Designing a minibinder for a Streptomyces STAS domain-containing protein

Target sequence: MDADAHLPVPPRPPAVVVVQGDMDLDTSAPLAESLLAAAHANPVVVLDTSGITFADSAFLNLLLQAHALTELRIAGPPHQLQRLLEMTGADAVLQLHPTVRAASSAVPLSDREAG

Starting binder sequence: SYEEELEEDIRELAEQAEELERRAEERGEGDEKLRRRAKGLRRNAKFLEEFRDSVKDPEKLKKFLDSHGAFRRAFQ

The predicted pose of the binder on its target:
Amino acid sequence: MDADAHLPVPPRPPAVVVVQGDMDLDTSAPLAESLLAAAHANPVVVLDTSGITFADSAFLNLLLQAHALTELRIAGPPHQLQRLLEMTGADAVLQLHPTVRAASSAVPLSDREAG
Amino acid sequence: SYEEELEEDIRELAEQAEELERRAEERGEGDEKLRRRAKGLRRNAKFLEEFRDSVKDPEKLKKFLDSHGAFRRAFQ
Repeated sequence: MDADAHLPVPPRPPAVVVVQGDMDLDTSAPLAESLLAAAHANPVVVLDTSGITFADSAFLNLLLQAHALTELRIAGPPHQLQRLLEMTGADAVLQLHPTVRAASSAVPLSDREAG
Repeated sequence: SYEEELEEDIRELAEQAEELERRAEERGEGDEKLRRRAKGLRRNAKFLEEFRDSVKDPEKLKKFLDSHGAFRRAFQ
């Protein structure tokens, strides 16, 4: 069945979670509920961070929790968030994309590892 | 150097927090927002300070990683 060997798996659009505003210990709790639920339910989650106006280490901890549960793709990190990720070394661990479109189009790690 | 970059980042965060605290004391618009961001910047600085101190001492490193489980898992 040669055609099946070259048919792409029909893309299931990744779950996209959008976050806006300041993300700190107090303001990130509602996001934590929705993001972790999405991470449990989906093999890939795109987190659109382009609307974040400030982020602290509590938000970073949430990102790392989600990272442990799913293939988390961070889309559009604003400068202040990008600096936080750099200062902590998390930019070497988390998957960063410039836009939601780029993050949504990326090939799942499981497919790349399967080769 | 690595240690110099870490110390500079800690200082940068503390200076930014002090600036936001100063602006909040001047009672500008967004006073509560400035105070919350300042607290966030101080949490970021404290995180880096604890990490800096842990590099010098294996027992402090273990304590740091135990207190920051998600961070530990991500970097293993």

All structures and binding outcomes here are computed predictions, not measurements.

Would you estimate that the binder edits E12K and R36E together improve, impair or maintain binding? They are predicted to impair it severely. In the starting design, our first parent sequence, E12 forms a salt bridge with target R83, and R36 forms one with target D24. Both reversals would bring like charges together, which may explain why the mutant cannot be placed reliably on the target.

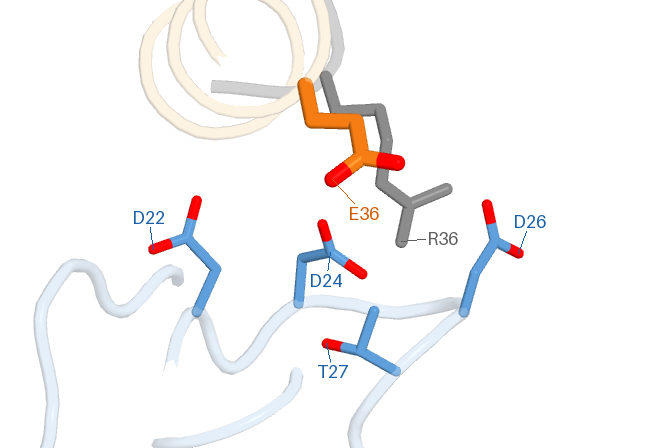
R36E is laid onto the parent's pose near target D22, D24, D26 and T27, with the old side chain gray, the new one orange and target residues blue. Here and below, any dashes link polar atoms that lie close in one sampled model; some don't hold up in repeat predictions, and the text doesn't count them.

Does E12G leave binding intact? Yes, predicted binding is essentially untouched, and the parent sequence stays. Glycine gives up the salt bridge to target R83, suggesting that this pair is dispensable. Elsewhere, binder L48 leaves target M87 while binder L6 reaches it, and binder F71 meets target T88.

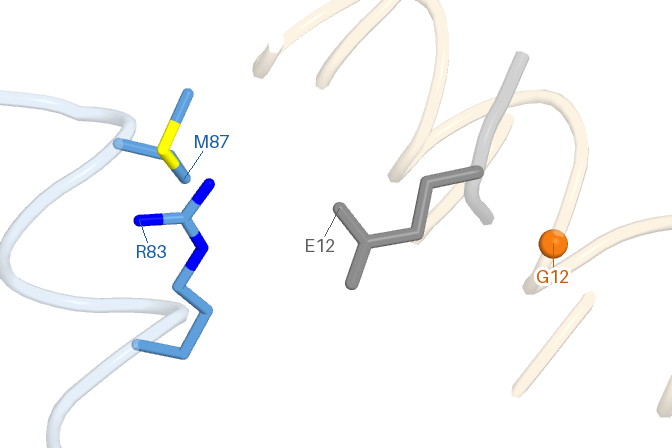
E12G is shown with target R83 and M87.

After K33R and F47P, does binding go down? Yes, it is predicted to fall sharply, with no dependable pose. K33 only grazes target D22, whereas F47 rests against target T88. Proline removes that ring and tends to break helices, here the binder's second, so it is the likelier culprit, though the edits are not separated.

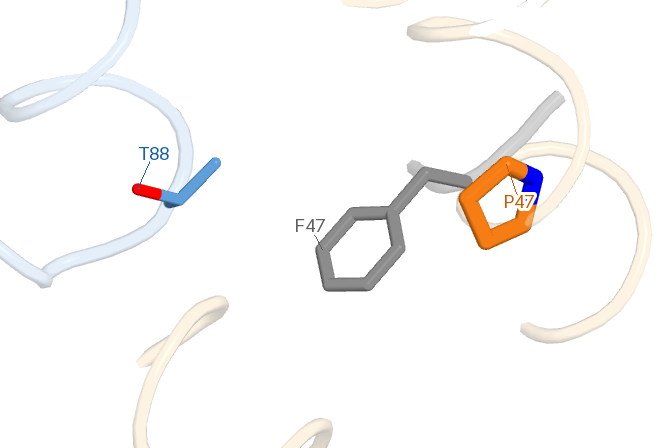
F47P is shown with target T88.

Is A74E likely to improve, impair or maintain binding? It is predicted to impair it. The alanine, in the binder's fourth helix, lightly brushes target L64, H67 and V93. Glutamate finds no lasting partner, and neighboring binder F75 loses target G89, A90 and V93. A charge probably sits poorly beside this largely nonpolar patch.

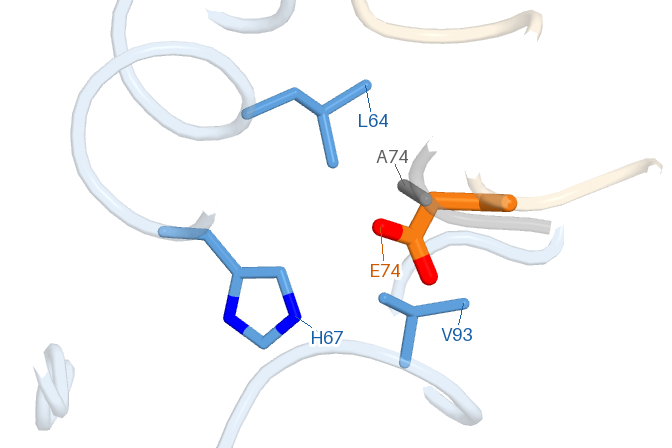
A74E is shown with target L64, H67 and V93.

Does binding survive K33E intact? No, predicted binding weakens. The lysine makes only glancing contact with target D22, but glutamate puts a negative charge close to that aspartate. Repulsion is the likely cost, even at such a peripheral position.

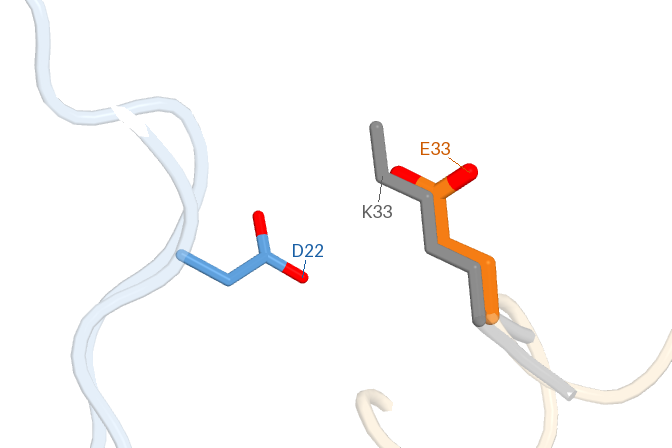
K33E is shown with target D22.

With K39R, does binding drop? No, it is predicted to rise instead, and this mutant becomes the parent sequence. The lysine has no consistent partner, while arginine forms a salt bridge with target D26, against which binder R36 now also packs. The charge is unchanged, so arginine's reach and broad hydrogen-bonding tip probably make the difference.

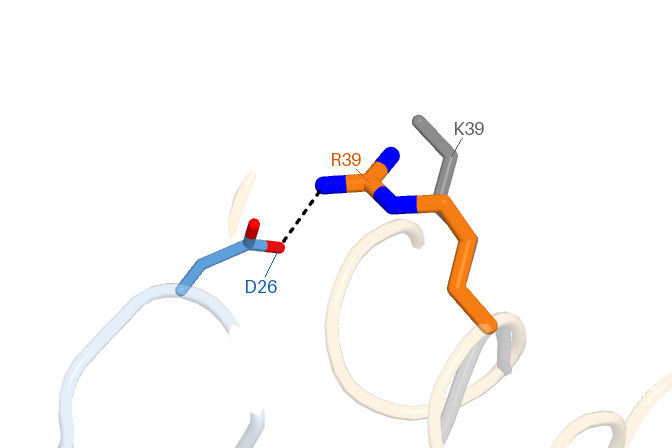
K39R is shown with target D26.

What would you expect from G40K with L41W: better, worse or unchanged binding? The prediction is much worse, and no trustworthy pose emerges. G40 lies just against target F54 and D56, and L41 packs on that same phenylalanine. Both replacements add bulk and may crowd a close approach, despite the acidic residues available to lysine.

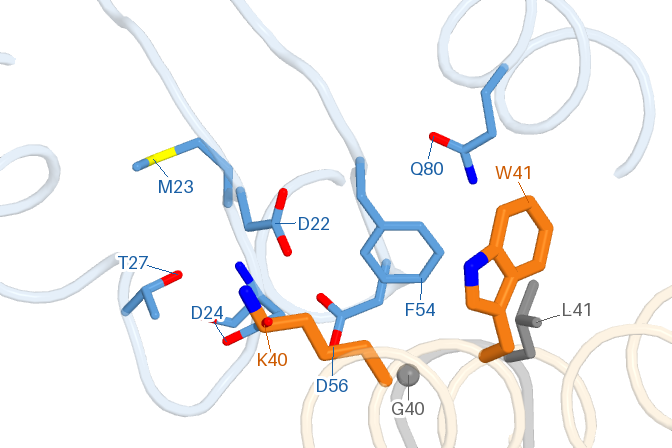
G40K and L41W are laid onto the parent's pose near target D22, D24, F54 and D56.

Do E12Q and R36K leave binding intact? No, they are predicted to damage it badly. Glutamine loses the salt bridge to target R83. R36 packs against target D26 and T27, but lysine only skims them and target D24. Binder R39 also loses its bridge to target D26, amid other rearrangements. Since E12G was tolerated earlier, suspicion falls on R36K, although this pair cannot prove it.

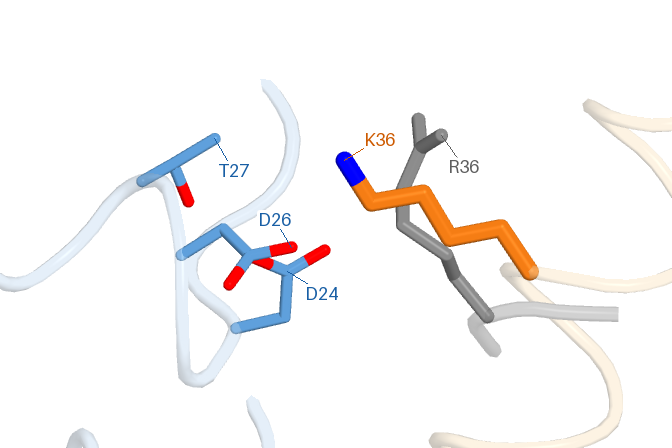
R36K is shown with target D24, D26 and T27.

Does binding go down after L13I and F71T? Yes, steeply, according to the prediction. Isoleucine keeps the leucine's contact with target M87, but threonine loses the phenylalanine's hold on target L64. The binder shifts, gaining contacts with target L60 and T88 while its F75 leaves target G89 and A90. Losing the large nonpolar ring plausibly unsettles the fourth helix, though L13I may contribute.

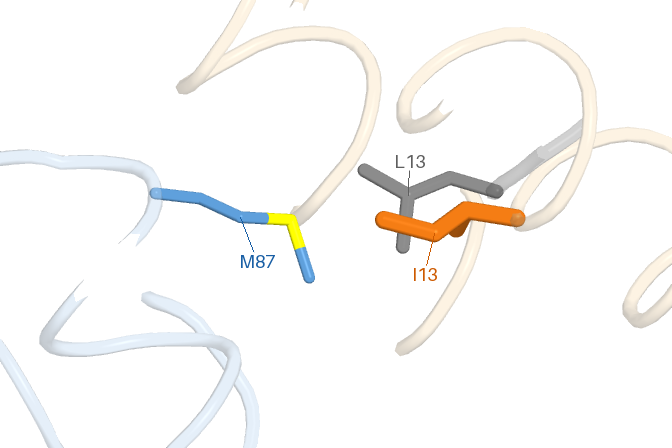
L13I is shown with target M87.

Do you expect Y2F and D9E to improve, impair or maintain binding? They are predicted to improve it, and both enter the parent sequence. Y2 has no stable contact, whereas phenylalanine, lacking the hydroxyl, settles against target M87. The longer E9 retains the aspartate's salt bridge to target R83 and its contact with target M87.

Elsewhere, binder L6, F47 and F51 gain target M87, L60 and T88, respectively, while binder E12 loses its bridge and binder L13 and R37 lose some packing. Better nonpolar coverage may explain the gain, but neither edit can claim it alone.

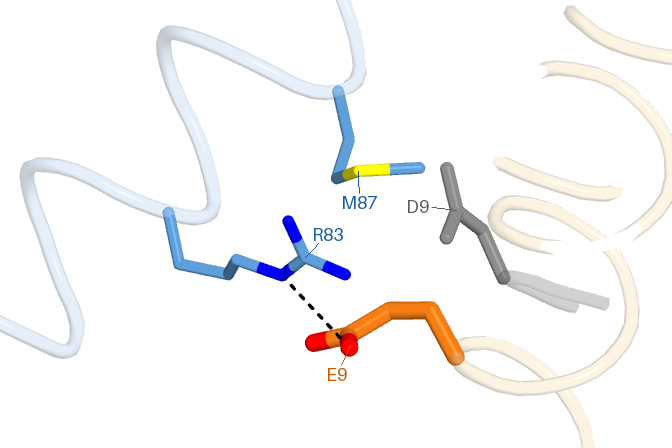
D9E is shown with target R83 and M87.

Is binding preserved with E5K and F75Q? No, the prediction is a large loss, with no credible placement of the binder. E5 sits at the fringe of target R83 and M87, where lysine could repel the arginine. F75 covers target G89, A90 and V93, a surface that polar glutamine should suit less well. Either edit could be responsible.

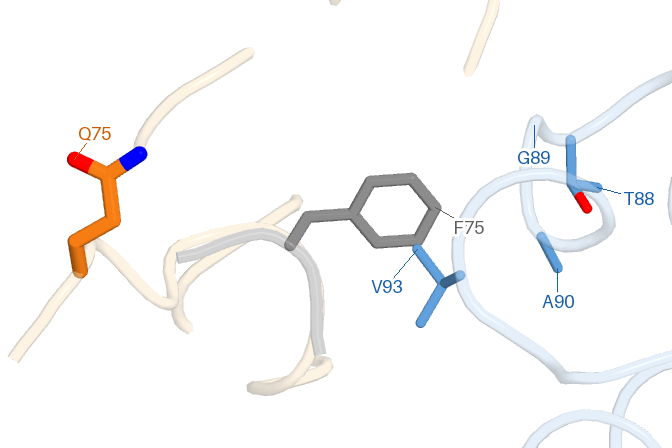
F75Q is laid onto the parent's pose near target T88, G89, A90 and V93.

After N44K, does binding fall? Yes, it is predicted to fall a long way, leaving the pose uncertain. N44 hydrogen-bonds to the backbone of target A55 and S57 and packs against target D56. Lysine might seem a natural partner for that aspartate, but it probably cannot reproduce the short amide's fit against the backbone.

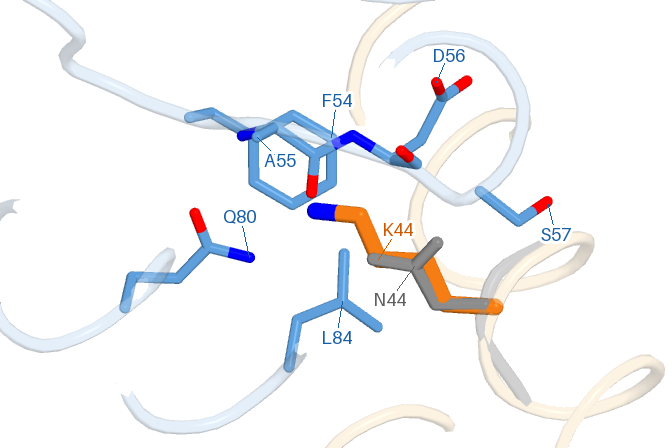
N44K is laid onto the parent's pose near target A55, D56, S57 and L84.

Would F47L with E49S improve, impair or maintain binding? The pair is predicted to improve it, and both edits join the parent sequence. Leucine keeps the phenylalanine's contacts with target S57 and T88 but gives up target L60. Position 49 has no steady partner before or after. Leucine may fit more comfortably, or shedding a negative charge may help near an acidic target; the contacts do not settle it.

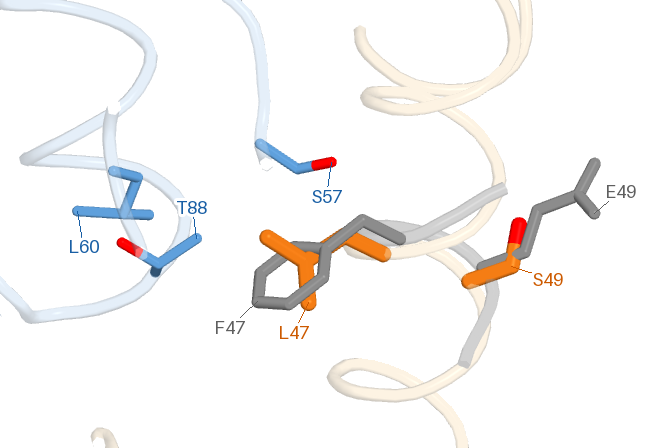
F47L and E49S are shown with target S57, L60 and T88.

Do L48M and S67K keep binding intact? No, predicted binding declines. Methionine retains the leucine's contact with target M87 and adds target L84, while neither residue at binder position 67 engages the target. Binder F51 gains target M87, but binder F75 slips off target G89 and V93. That loss may outweigh the additions, though which edit causes it is unclear.

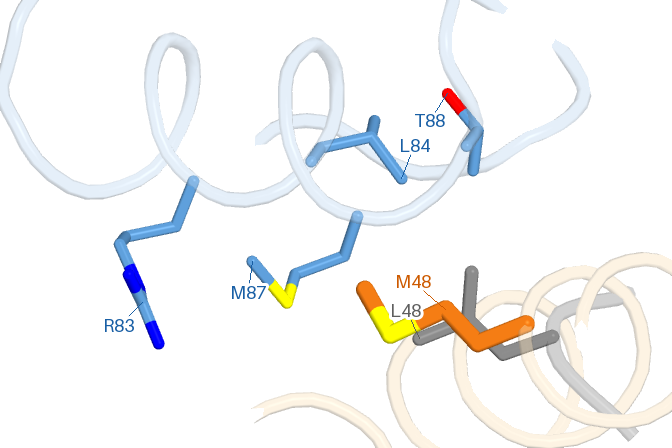
L48M is shown with target R83, L84, M87 and T88.

With R37D and L41D, does binding go down? Yes, the predicted drop is large, and no convincing pose remains. R37 forms a salt bridge with target D22, and both R37 and L41 lean on target F54. The aspartates probably combine repulsion from that acidic residue with poor coverage of the ring.

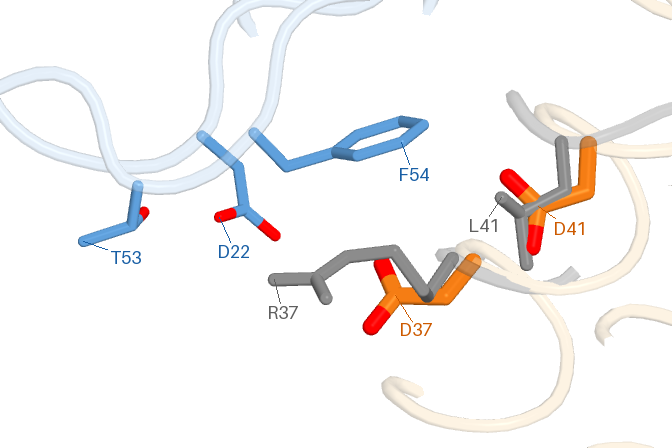
R37D and L41D are laid onto the parent's pose near target D22, T53 and F54.

How would you estimate R52A: improving, impairing or maintaining binding? It is predicted to maintain it, and the parent sequence is kept. Neither arginine nor alanine makes lasting contact with the target, which probably explains why this charge matters so little.

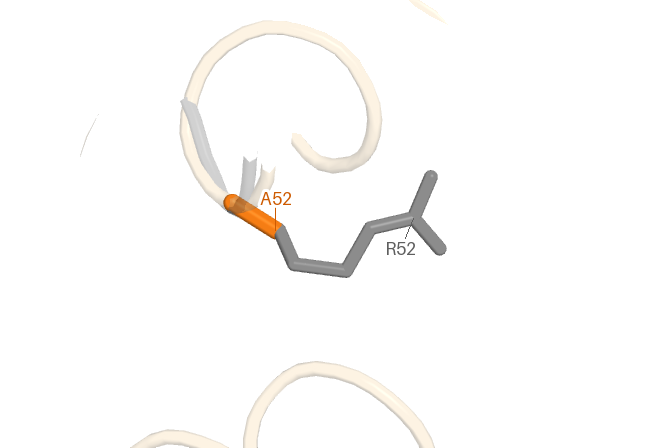
R52A is shown alone, with no target residue close enough to draw.

The best design overall carries Y2F, D9E, K39R, F47L and E49S. It has a confidently modelled interface and is predicted to bind far better than the start.

Final binder sequence: SFEEELEEEIRELAEQAEELERRAEERGEGDEKLRRRARGLRRNAKLLSEFRDSVKDPEKLKKFLDSHGAFRRAFQ

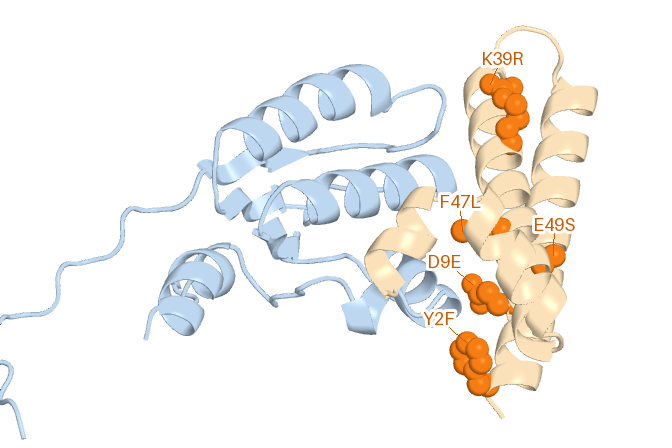
The whole final complex is shown with the target pale blue, the binder pale orange and side chains that differ from the start as orange spheres.

What does this target want from a binder? The predictions favor positive charge along the second helix: binder R36, R37, R39 and R43 pair with target D24, D22, D26 and D56, respectively. Arginine does better than lysine at binder position 39, and possibly at 36. Beside these, the predictions favor keeping binder N44 against the target backbone, G40 small and L41 on target F54.

The other side of the interface calls mostly for nonpolar side chains. Binder F2, L6 and L48 gather around target M87, with binder E9 bridging to target R83. Binder L47 and F51 cover target T88, binder A70 and F71 meet target L64, and binder F75 rests on target G89 and V93. Binder positions 12 and 52 appear forgiving.

The predictions disfavor acidic residues facing the target's aspartates, lysine at binder position 44 and glutamate at 74. With less certainty, because the edits came in pairs, they also argue against extra bulk at binder positions 40 and 41, proline within the second helix, and polar replacements for binder F71 and F75.